# Designing an antibody Fv against a cold shock domain

The target is a cold shock domain-containing protein from Sphingomonas: MLFGKIQKFDEVSGKGIIKPENGNAELHFEKSAVNWGDATTPKTDRRLSYEVGKNDAGADCAVKLQPA

The starting Fv, numbered sequentially along each chain, is: VH: QVQLKESGPGLVAPSQSLSITCTVSGFSLTSFDVNWIRQPPGKGLEWLGMIDARGSTYYNSALKSRLSITKDNSKSQVFLKMNSLQTDDTARYYCARAFGFLSPNSLIDYWGQGTLVTVSA VL: DIQMTQTTSSLSASLGDRVTISCRASHDVGKYLNWYQQKPDGTLKLLIYYAKKLDSGVPSRFSGSGSGTDYSLTISNLEQEDVATYFCQQNNKLPYTFGGGTKLEIK

Backbone model:
Amino acid sequence: MLFGKIQKFDEVSGKGIIKPENGNAELHFEKSAVNWGDATTPKTDRRLSYEVGKNDAGADCAVKLQPA
Amino acid sequence: QVQLKESGPGLVAPSQSLSITCTVSGFSLTSFDVNWIRQPPGKGLEWLGMIDARGSTYYNSALKSRLSITKDNSKSQVFLKMNSLQTDDTARYYCARAFGFLSPNSLIDYWGQGTLVTVSA
Amino acid sequence: DIQMTQTTSSLSASLGDRVTISCRASHDVGKYLNWYQQKPDGTLKLLIYYAKKLDSGVPSRFSGSGSGTDYSLTISNLEQEDVATYFCQQNNKLPYTFGGGTKLEIK
């Protein structure tokens, strides 16, 4: 199980960057991949769990992001 | 941590070509864009061009005929080549990461320290 | 190309002051307007993106505002480390373009 924090999020494009806790490379993610339960606004200081998936271009991205 | 570092020749004679290598770490070149920006001494910043995550290139039209940007994803390196240098090409050259899936709205968020290139006979 | 203008090239202020740096675009940039800090050694750092969003790790005394063609960066409670040149930059349309910069000095 991978953990990290959202470092940037752009509400207009619906895209952001997660910084992994383990020093691995930063990954981008889409808003649609985030499950906040009842919360709708990503927060940059909150710890999340995530998995590594592929985007439409075949590049690694973070998916299934949720509060840890 | 995200890092970018430029390595260039320092001094170049007029009419020759410039080659600069940007070595990156902390992110994948298949997931982020890399931009090239220069700054002549005591002056402002000029965007030269970029290579996106997919490998597509975009150039400032003022310089397009002289520029080539390429990358090697497996070596985490991006390359800038500029032909036909003149003294007014003297500048600090920066590479910078950008995030964003589609240009033009890609956001430059981390910069290398820059490398000074002096064009002098 | 979209021209970015910072009419104030240099600004002098005291520790603890509040300063505002202006930036004007020749065309509406749709809040695709960012602010960068360049320290005297030439190092650059993103401060503000999308007109008003604070980048991670940037002190809250920095703030951005504006829309359309007119944008501002405000620095409250100036500290010695804020001695730098500040550039606005648009990423609405290629080529990306920068303002001419505003150099901030502490007297």
């Amino acid at each position: 199980m991978l953990f990290g924090k959202i470092q940037k999020f752009d509400e207009v494009s619906g895209k952001g960057i997660i910084k992994p806790e383990n020093g691995n490379a930063e990954l981008h993610f889409e808003k649609s991949a985030v499950n906040w339960g009842d919360a709708t606004t990503p927060k940059t200081d909150r710890r999340l769990s995530y998995e590594v998936g592929k985007n439409d271009a075949g590049a690694d991205c973070a998916v299934k992001l949720q509060p840890a | 941590q995200v890092q970018l570092k430029e390595s260039g020749p320092g001094l170049v004679a007029p009419s020759q070509s410039l080659s600069i290598t940007c070595t990156v770490s902390g992110f994948s070149l298949t997931s982020f864009d890399v931009n090239w920006i220069r700054q002549p001494p005591g002056k402002g910043l000029e965007w030269l061009g970029m290579i996106d995550a997919r490998g597509s290139t975009y150039y400032n039209s003022a310089l397009k005929s002289r520029l080539s940007i390429t990358k090697d994803n497996s070596k985490s390196q991006v390359f800038l080549k500029m032909n036909s240098l003149q003294t007014d090409d003297t500048a600090r050259y920066y590479c910078a990461r950008a995030f964003g899936f589609l240009s033009p709205n890609s956001l430059i968020d981390y910069w290398g320290q820059g490398t000074l290139v002096t064009v002098s006979a | 190309d979209i021209q970015m203008t910072q009419t104030t090239s240099s600004l002098s202020a005291s520790l603890g002051d509040r300063v505002t740096i202006s930036c004007r675009a020749s065309h509406d940039v749709g809040k695709y307007l960012n602010w960068y800090q360049q320290k005297p050694d030439g190092t650059l750092k993103l401060l503000i993106y999308y007109a008003k969003k604070l980048d991670s790790g940037v002190p809250s005394r920095f703030s951005g505002s504006g829309s359309g063609t007119d944008y501002s960066l405000t620095i409250s409670n100036l500290e010695q480390e804020d001695v730098a040149t500040y550039f606005c930059q648009q990423n609405n349309k290629l080529p990306y373009t920068f303002g001419g910069g505003t150099k901030l000095e502490i007297k």

All structures and binding effects here are model predictions, not experimental findings.

## Light-chain CDR2 and the heavy-chain loops

The starting design has no reliable pose, so its contacts are unknown. What does light-chain Tyr50→Phe do in CDR2? The prediction hardly moves. Removing the hydroxyl leaves the pose unresolved, and the starting design remains the current lead.

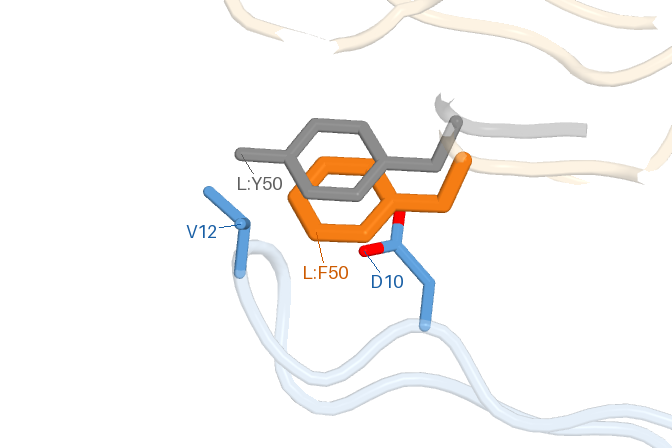
Light-chain Tyr50→Phe with target Asp10 and Val12, showing the old side chain in gray, the new in orange and the target in blue. Dashes in these pictures mark polar contacts in a single prediction; the text follows the consensus of the predictions, so the two can differ.

What about heavy-chain Arg54→Val (CDR2) + Arg97→Tyr + Phe99→Ala (both CDR3), with light-chain Tyr50→His? This variant comes out level with the current lead. It too lacks a dependable pose, and its mutations are dropped.

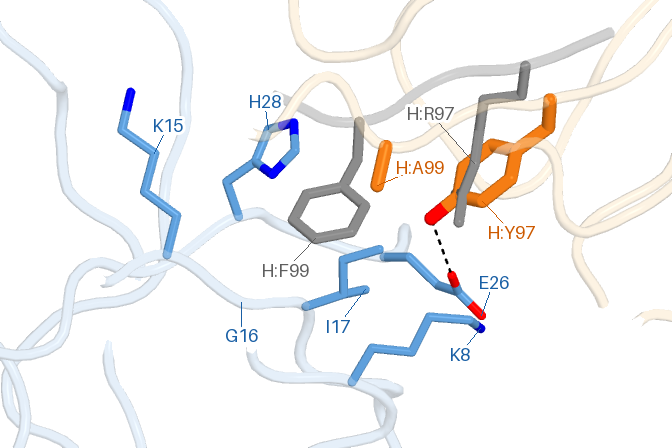
Heavy-chain Phe99→Ala + Arg97→Tyr with target Lys8, Lys15, Gly16, Ile17, Glu26 and His28.

How does heavy-chain Gly26→Tyr + Ser31→Gly (both CDR1) + Phe99→Ile fare from the same start? It is more likely to bind, by the model, and becomes the current lead. A pose now emerges. Tyr26 rests on target Gly23 and forms a backbone-to-backbone hydrogen bond with target Glu26. The Gly31 backbone bonds to target His28, while Ile99 lies against target Lys8 and Ile17. Nonpolar packing and backbone pairing plausibly cooperate, but no mutation can be credited alone.

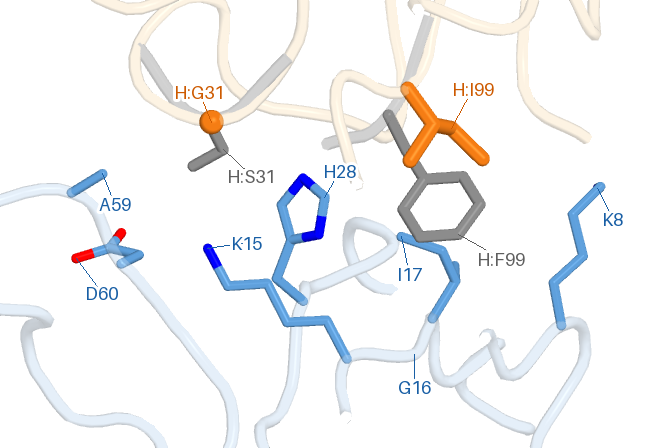
Heavy-chain Phe99→Ile + Ser31→Gly with target Lys8, Lys15, Gly16, Ile17, His28, Ala59 and Asp60.

Heavy-chain Tyr26 and Ile99 make those contacts, while Ala98 makes no lasting one. What follows from Tyr26→Gly + Ala98→Gly + Ile99→Phe? The set is predicted to be tolerated, without gain, and is not kept. Gly26 retains the backbone bond, and Phe99 also reaches target Lys15 and Gly16. However, heavy-chain Gly31 and Phe32 lose target His28, and Phe101 loses target Asp10. The wider reach may be offset by these losses.

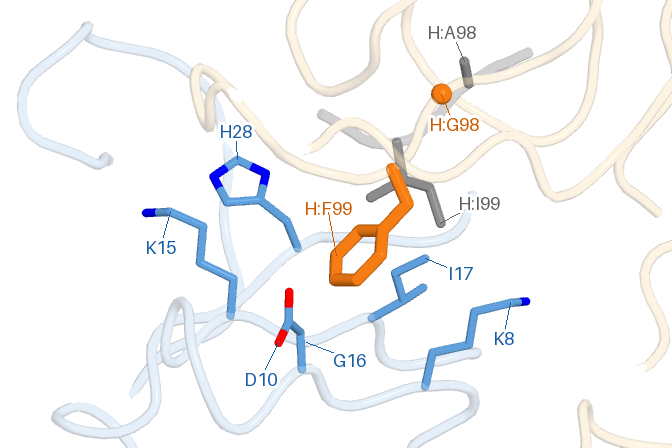
Heavy-chain Ile99→Phe + Ala98→Gly with target Lys8, Asp10, Lys15, Gly16, Ile17 and His28.

## Around target Gln7, Lys8 and His28

Light-chain Ser56, in CDR2, only grazes target Gln7 and Asp45. What does Ser56→Pro change? By the score, very little, and the current lead stands. Proline settles against target Gln7, and heavy-chain Arg97 is no longer close to the like charge of target Lys8. Those apparent benefits may be cancelled as heavy-chain Asp109 loses its packing on that lysine and Tyr110 its hydrogen bond to target Gln7.

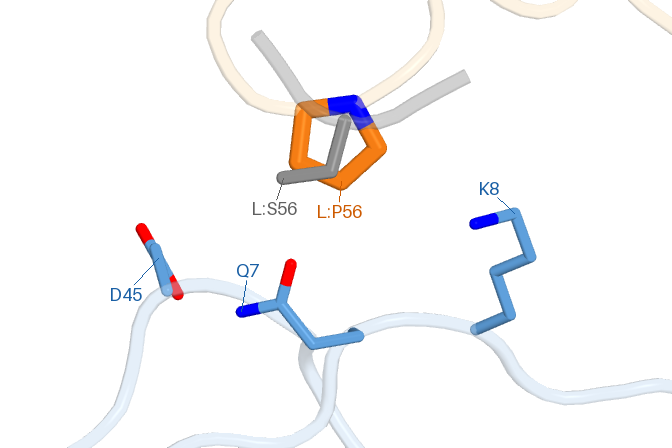
Light-chain Ser56→Pro with target Gln7, Lys8 and Asp45.

Light-chain Tyr49, a framework residue, lies against target Lys8. How does Tyr49→Gln compare? It is predicted to be damaging and is set aside. The pose becomes uncertain. A ring offers a broad surface for lysine's hydrocarbon stem, which glutamine may fail to replace in this setting.

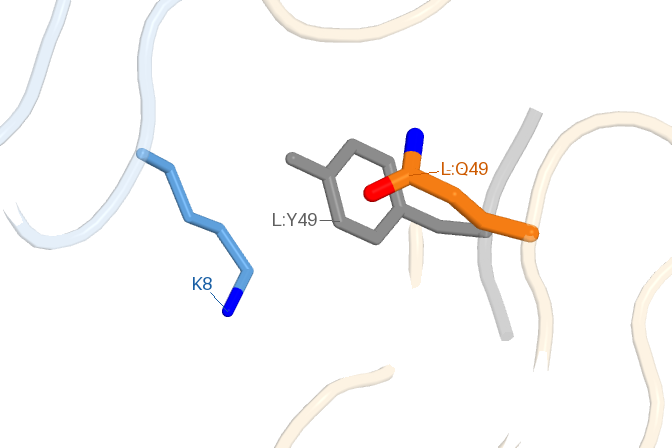
Light-chain Tyr49→Gln with target Lys8.

Heavy-chain Gly31 bonds to target His28, and Leu102 in CDR3 touches target Val12. What happens with Gly31→Ile + Leu102→Phe, plus light-chain Tyr49→Ile + Ser56→Trp at the positions just examined? The prediction is about even, so nothing is carried forward. Ile31 trades the hydrogen bond for packing on target His28, and Phe102 shifts to target Asp10. Light-chain Ile49 and Trp56 merely brush target Lys8 and Gln7, respectively, and heavy-chain Tyr110 loses its bond to the latter. Evidently a pose can survive without a ring at light-chain 49.

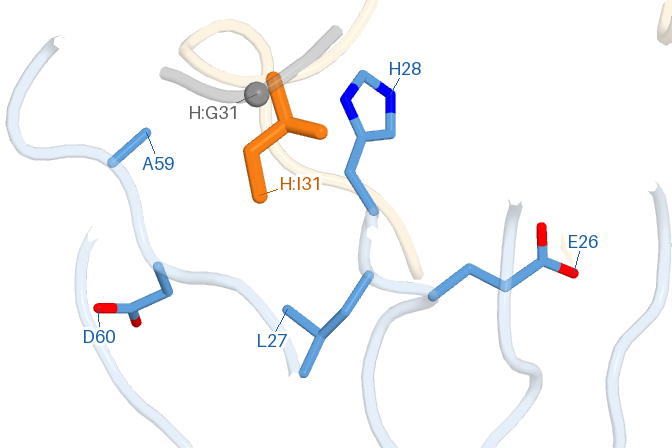
Heavy-chain Gly31→Ile with target Glu26, Leu27, His28, Ala59 and Asp60.

## Heavy-chain CDR1 and CDR3

In the heavy chain, Phe27 skims target Ala25 and Glu26, and Phe32 covers target Ile17, Glu26 and His28. Leu102 meets target Val12, and Tyr110 bonds to target Gln7. What is the effect of Phe27→Gly + Phe32→Leu + Leu102→Val + Tyr110→Phe? The variant is far inferior by the score and is discarded. No reliable pose remains. Every side chain gets smaller, so lost packing or loop support is plausible, though no single cause is isolated.

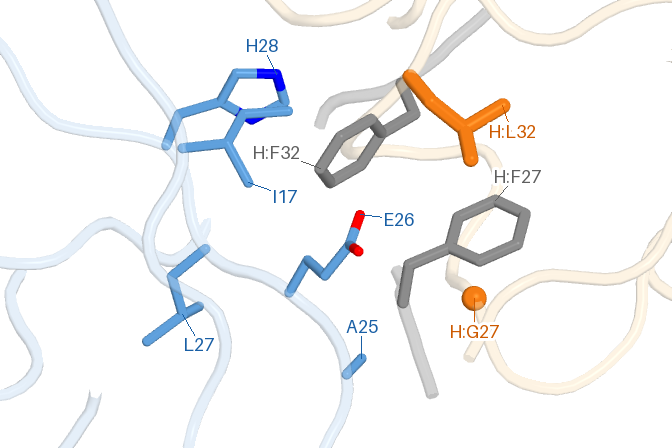
Heavy-chain Phe32→Leu + Phe27→Gly with target Ile17, Ala25, Glu26, Leu27 and His28.

Heavy-chain Phe101 spans target Asp10, Lys15, Gly16, Ile17 and His28, Tyr26 and Gly31 supply backbone bonds, and light-chain Tyr32 in CDR1 has no stable contact. How does heavy-chain Tyr26→Gly + Gly31→Ser + Phe101→Tyr, with light-chain Tyr32→Gln, perform? It comes out far behind in the prediction, and the current lead holds. Again the pose is unresolved. Gly26 was tolerated in an earlier combination, which casts some suspicion on the other mutations without separating them.

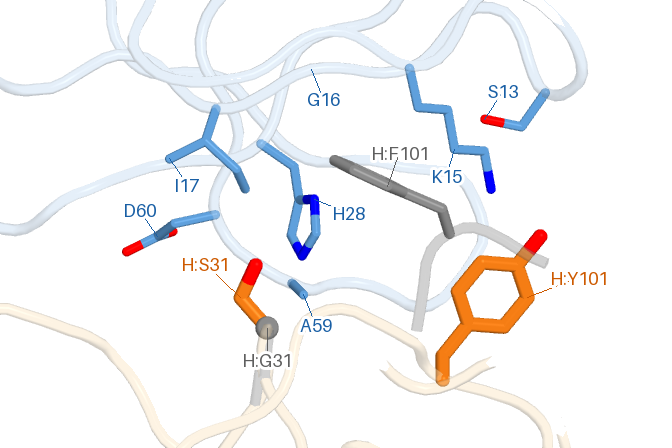
Heavy-chain Phe101→Tyr + Gly31→Ser, laid onto the earlier design's pose, with target Ser13, Lys15, Gly16, Ile17, His28, Ala59 and Asp60.

Heavy-chain Gly100 sits between Ile99 and Phe101 but has no steady hold on the target. What does Gly100→Asn do? It is predicted to be advantageous and gives the new current lead. Asn100 makes no lasting contact either, so contacts do not explain the gain. Replacing a flexible glycine might steady the loop.

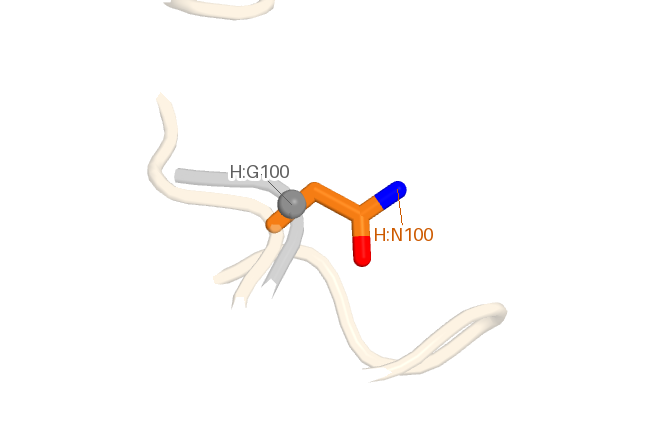
Heavy-chain Gly100→Asn, with no target residue near enough to draw.

## The margins of the interface and the Lys8 region

Heavy-chain Arg54 likewise has no persistent partner on the target. What comes of Arg54→Met? The variant is less likely to bind, by the model, and is not kept. Methionine also stays out of steady contact, leaving the decline unexplained.

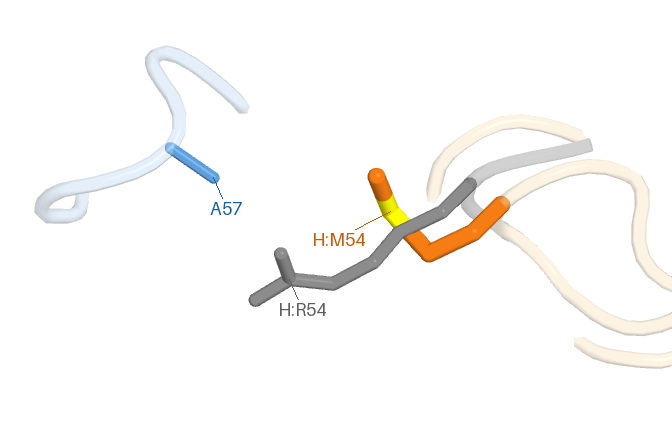
Heavy-chain Arg54→Met with target Ala57.

In the current lead, heavy-chain Leu102 grazes target Val12 and Tyr110 bonds to target Gln7. Light-chain Tyr49 rests on target Lys8, and Ser56 bonds to target Asp45. How does heavy-chain Leu102→Tyr + Tyr110→Asn, with light-chain Tyr49→Gln + Ser56→Pro, compare? It is superior by the score and becomes the current lead. Tyr102 and Asn110 have no steady contacts, while Gln49 and Pro56 only brush target Lys8 and Gln7, respectively. Heavy-chain Leu107 loses target Lys8, but light-chain Lys53 gains a hydrogen bond to the backbone of target Phe9, which may help. Tyr49→Gln was damaging alone, so its effect seems to depend on context.

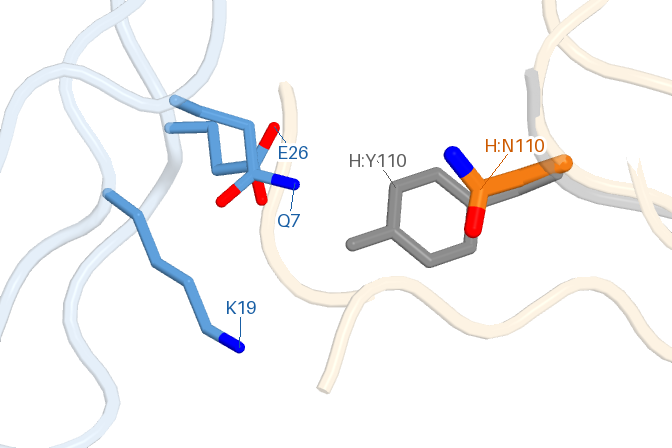
Heavy-chain Tyr110→Asn with target Gln7, Lys19 and Glu26.

Heavy-chain Phe32 and Ile99 both lie on target Ile17, and Arg97 forms a salt bridge with target Glu26 while sitting near target Lys8. Light-chain Asp55 pairs with that lysine. What results from heavy-chain Phe32→Trp + Arg97→Lys + Ile99→Asn, with light-chain Asp55→Glu? The set is predicted to be severely damaging and is dropped. No dependable pose survives. Although charges are preserved, altered reach could strain the salt bridges, tryptophan could crowd its site, and asparagine may suit the nonpolar patch poorly.

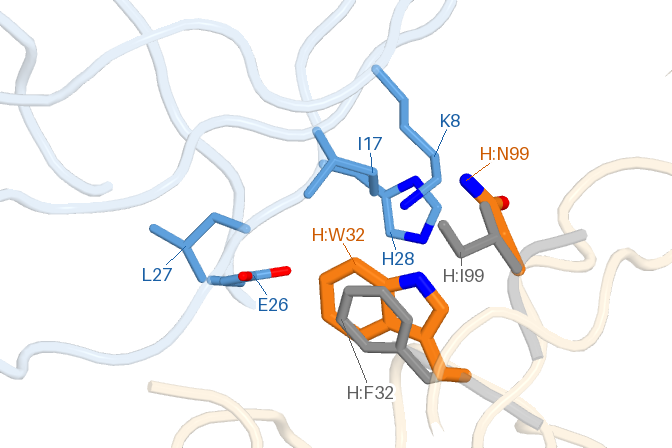
Heavy-chain Phe32→Trp + Ile99→Asn, laid onto the earlier design's pose, with target Lys8, Ile17, Glu26, Leu27 and His28.

## Heavy-chain CDR3 and its surroundings

Heavy-chain Ala98 still makes no stable contact. What does Ala98→Gly do by itself? It is predicted to be tolerated, with no clear gain, so the current lead stays. Gly98 does not engage the target, but heavy-chain Tyr102 now bonds to target Asp10 and packs against both it and target Val12. Added flexibility may let the loop shift.

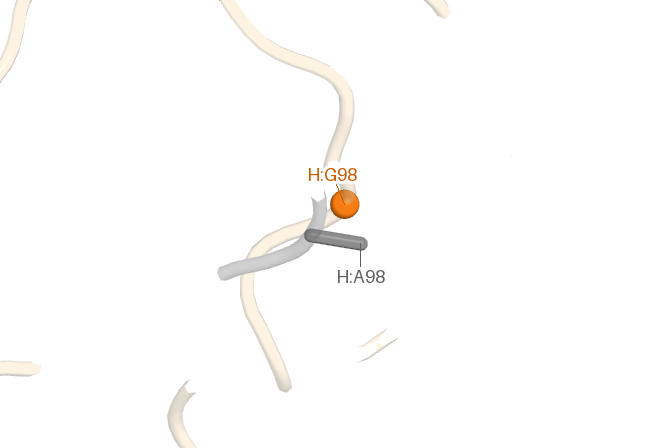
Heavy-chain Ala98→Gly, with no target residue within drawing range.

Heavy-chain Arg54, Ala98 and Asn105 (CDR3) and light-chain Tyr32 all lack steady contacts. What about heavy-chain Arg54→Gly + Ala98→Gly + Asn105→Arg, with light-chain Tyr32→Phe? This variant comes out ahead in the prediction and takes over as the current lead. None of the new residues holds the target. Tyr102 gains the same contacts as with Ala98→Gly alone, which brought no advantage, so the contacts leave this improvement unexplained.

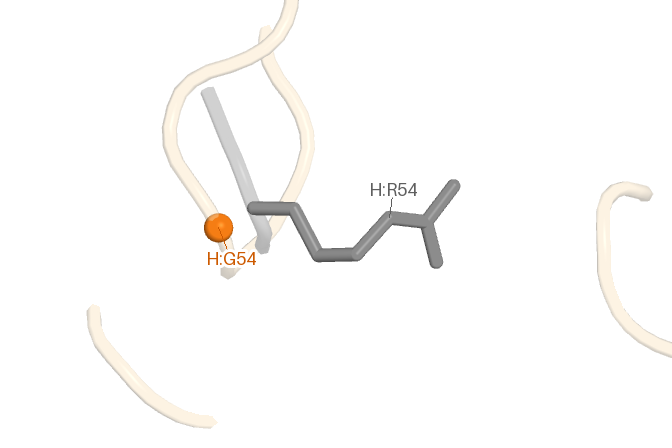
Heavy-chain Arg54→Gly, with no target residue close enough to show.

Heavy-chain Tyr26 and Gly31 retain their contacts, and Tyr102 bonds to target Asp10 while covering target Val12 and Ser13. Light-chain Lys53 bonds to the backbone of target Phe9 and pairs with target Glu11. How does heavy-chain Tyr26→Leu + Gly31→Arg + Tyr102→Arg, with light-chain Lys53→Met, fare? It is much less likely to bind, by the model, and is discarded. Leu26 keeps its backbone bond but loses target Gly23. Arg31 keeps its bond and adds packing on target His28 and Ala59, while Arg102 forms a salt bridge with target Asp10 and still touches target Val12. Uncharged Met53 only skims target Phe9, Asp10 and Glu11. Losing the lysine's polar links may outweigh the additions, although its share is not isolated.

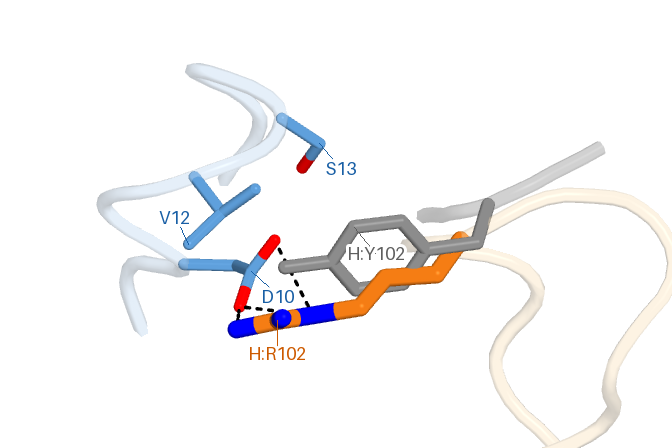
Heavy-chain Tyr102→Arg with target Asp10, Val12 and Ser13.

Heavy-chain Phe101 now lies across target Lys8, Asp10, Lys15, Gly16 and Ile17. What does Phe101→Val do? The variant is far inferior by the score, and the current lead stands. Valine keeps most of those partners, exchanges target Asp10 for Phe9 and adds a backbone bond to target Ser13. Heavy-chain Tyr102 gives up its bond to target Asp10 and its packing on Val12 for target Lys8, and Phe32 loses target Glu26. Light-chain Lys53 gains a salt bridge with target Asp10. A small branched side chain probably fills the site poorly and lets its neighbors rearrange.

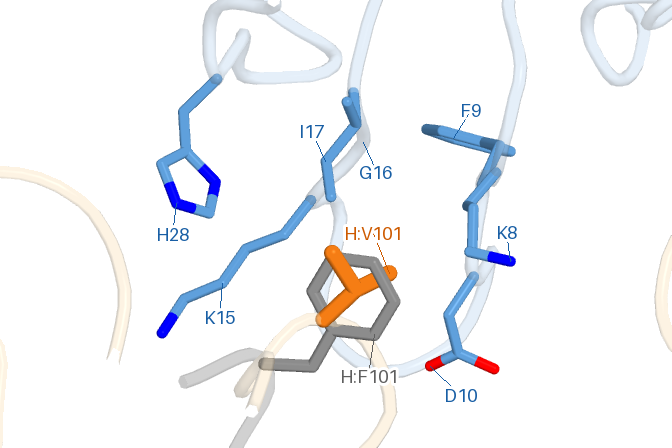
Heavy-chain Phe101→Val with target Lys8, Phe9, Asp10, Lys15, Gly16, Ile17 and His28.

What about heavy-chain Phe101→Tyr, which adds a hydroxyl to that same ring? It comes out behind in the prediction, though less sharply than valine, and is not kept. Tyr101 packs only on target Asp10 and Lys15. Heavy-chain Asn100 gains a backbone bond to target Lys15, but Ile99 and Asp109 lose their packing on target Lys8, and Phe32 loses target Glu26. The hydroxyl may prevent the ring from seating over target Gly16 and Ile17.

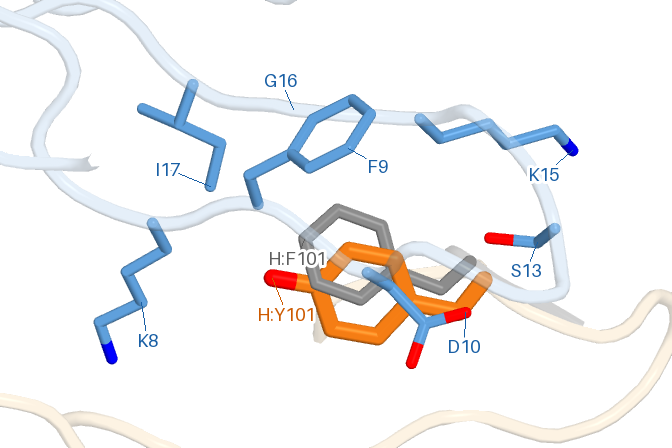
Heavy-chain Phe101→Tyr with target Lys8, Phe9, Asp10, Ser13, Lys15, Gly16 and Ile17.

## What this target wants from a binder

The best design is the variant that introduced heavy-chain Arg54→Gly + Ala98→Gly + Asn105→Arg and light-chain Tyr32→Phe. It has a confidently modelled interface and is far more likely to bind than the start, by the model.

Its sequence is: VH: QVQLKESGPGLVAPSQSLSITCTVSYFSLTGFDVNWIRQPPGKGLEWLGMIDAGGSTYYNSALKSRLSITKDNSKSQVFLKMNSLQTDDTARYYCARGINFYSPRSLIDNWGQGTLVTVSA VL: DIQMTQTTSSLSASLGDRVTISCRASHDVGKFLNWYQQKPDGTLKLLIQYAKKLDPGVPSRFSGSGSGTDYSLTISNLEQEDVATYFCQQNNKLPYTFGGGTKLEIK

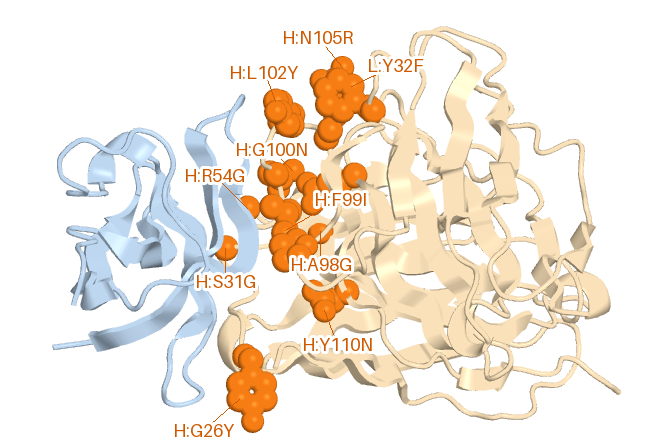
The final complex, with the target in pale blue, the binder in pale orange and side chains that differ from the start as orange spheres.

The predictions favor nonpolar cover for the target strands bearing Lys8, Lys15, Gly16, Ile17 and His28. Phenylalanine at heavy-chain 101 has the clearest support. It is flanked by Phe32 and a hydrophobic residue at 99, where isoleucine is retained and phenylalanine was tolerated in combination.

Around this patch, the favored design matches charges: heavy-chain Asp109 and light-chain Asp55 with target Lys8, heavy-chain Arg97 with target Glu26, and light-chain Lys53 with target Glu11. Heavy-chain Tyr102 hydrogen-bonds to target Asp10, while heavy-chain 26 and 31 bond through their backbones and appear less particular about side chains. Heavy-chain Asn100 is favored despite making no steady contact.

The predictions argue against valine or tyrosine at heavy-chain 101 and methionine at heavy-chain 54. More tentatively, since these mutations came in groups, they discourage resizing heavy-chain Phe32, making heavy-chain 99 polar or removing the charge of light-chain Lys53.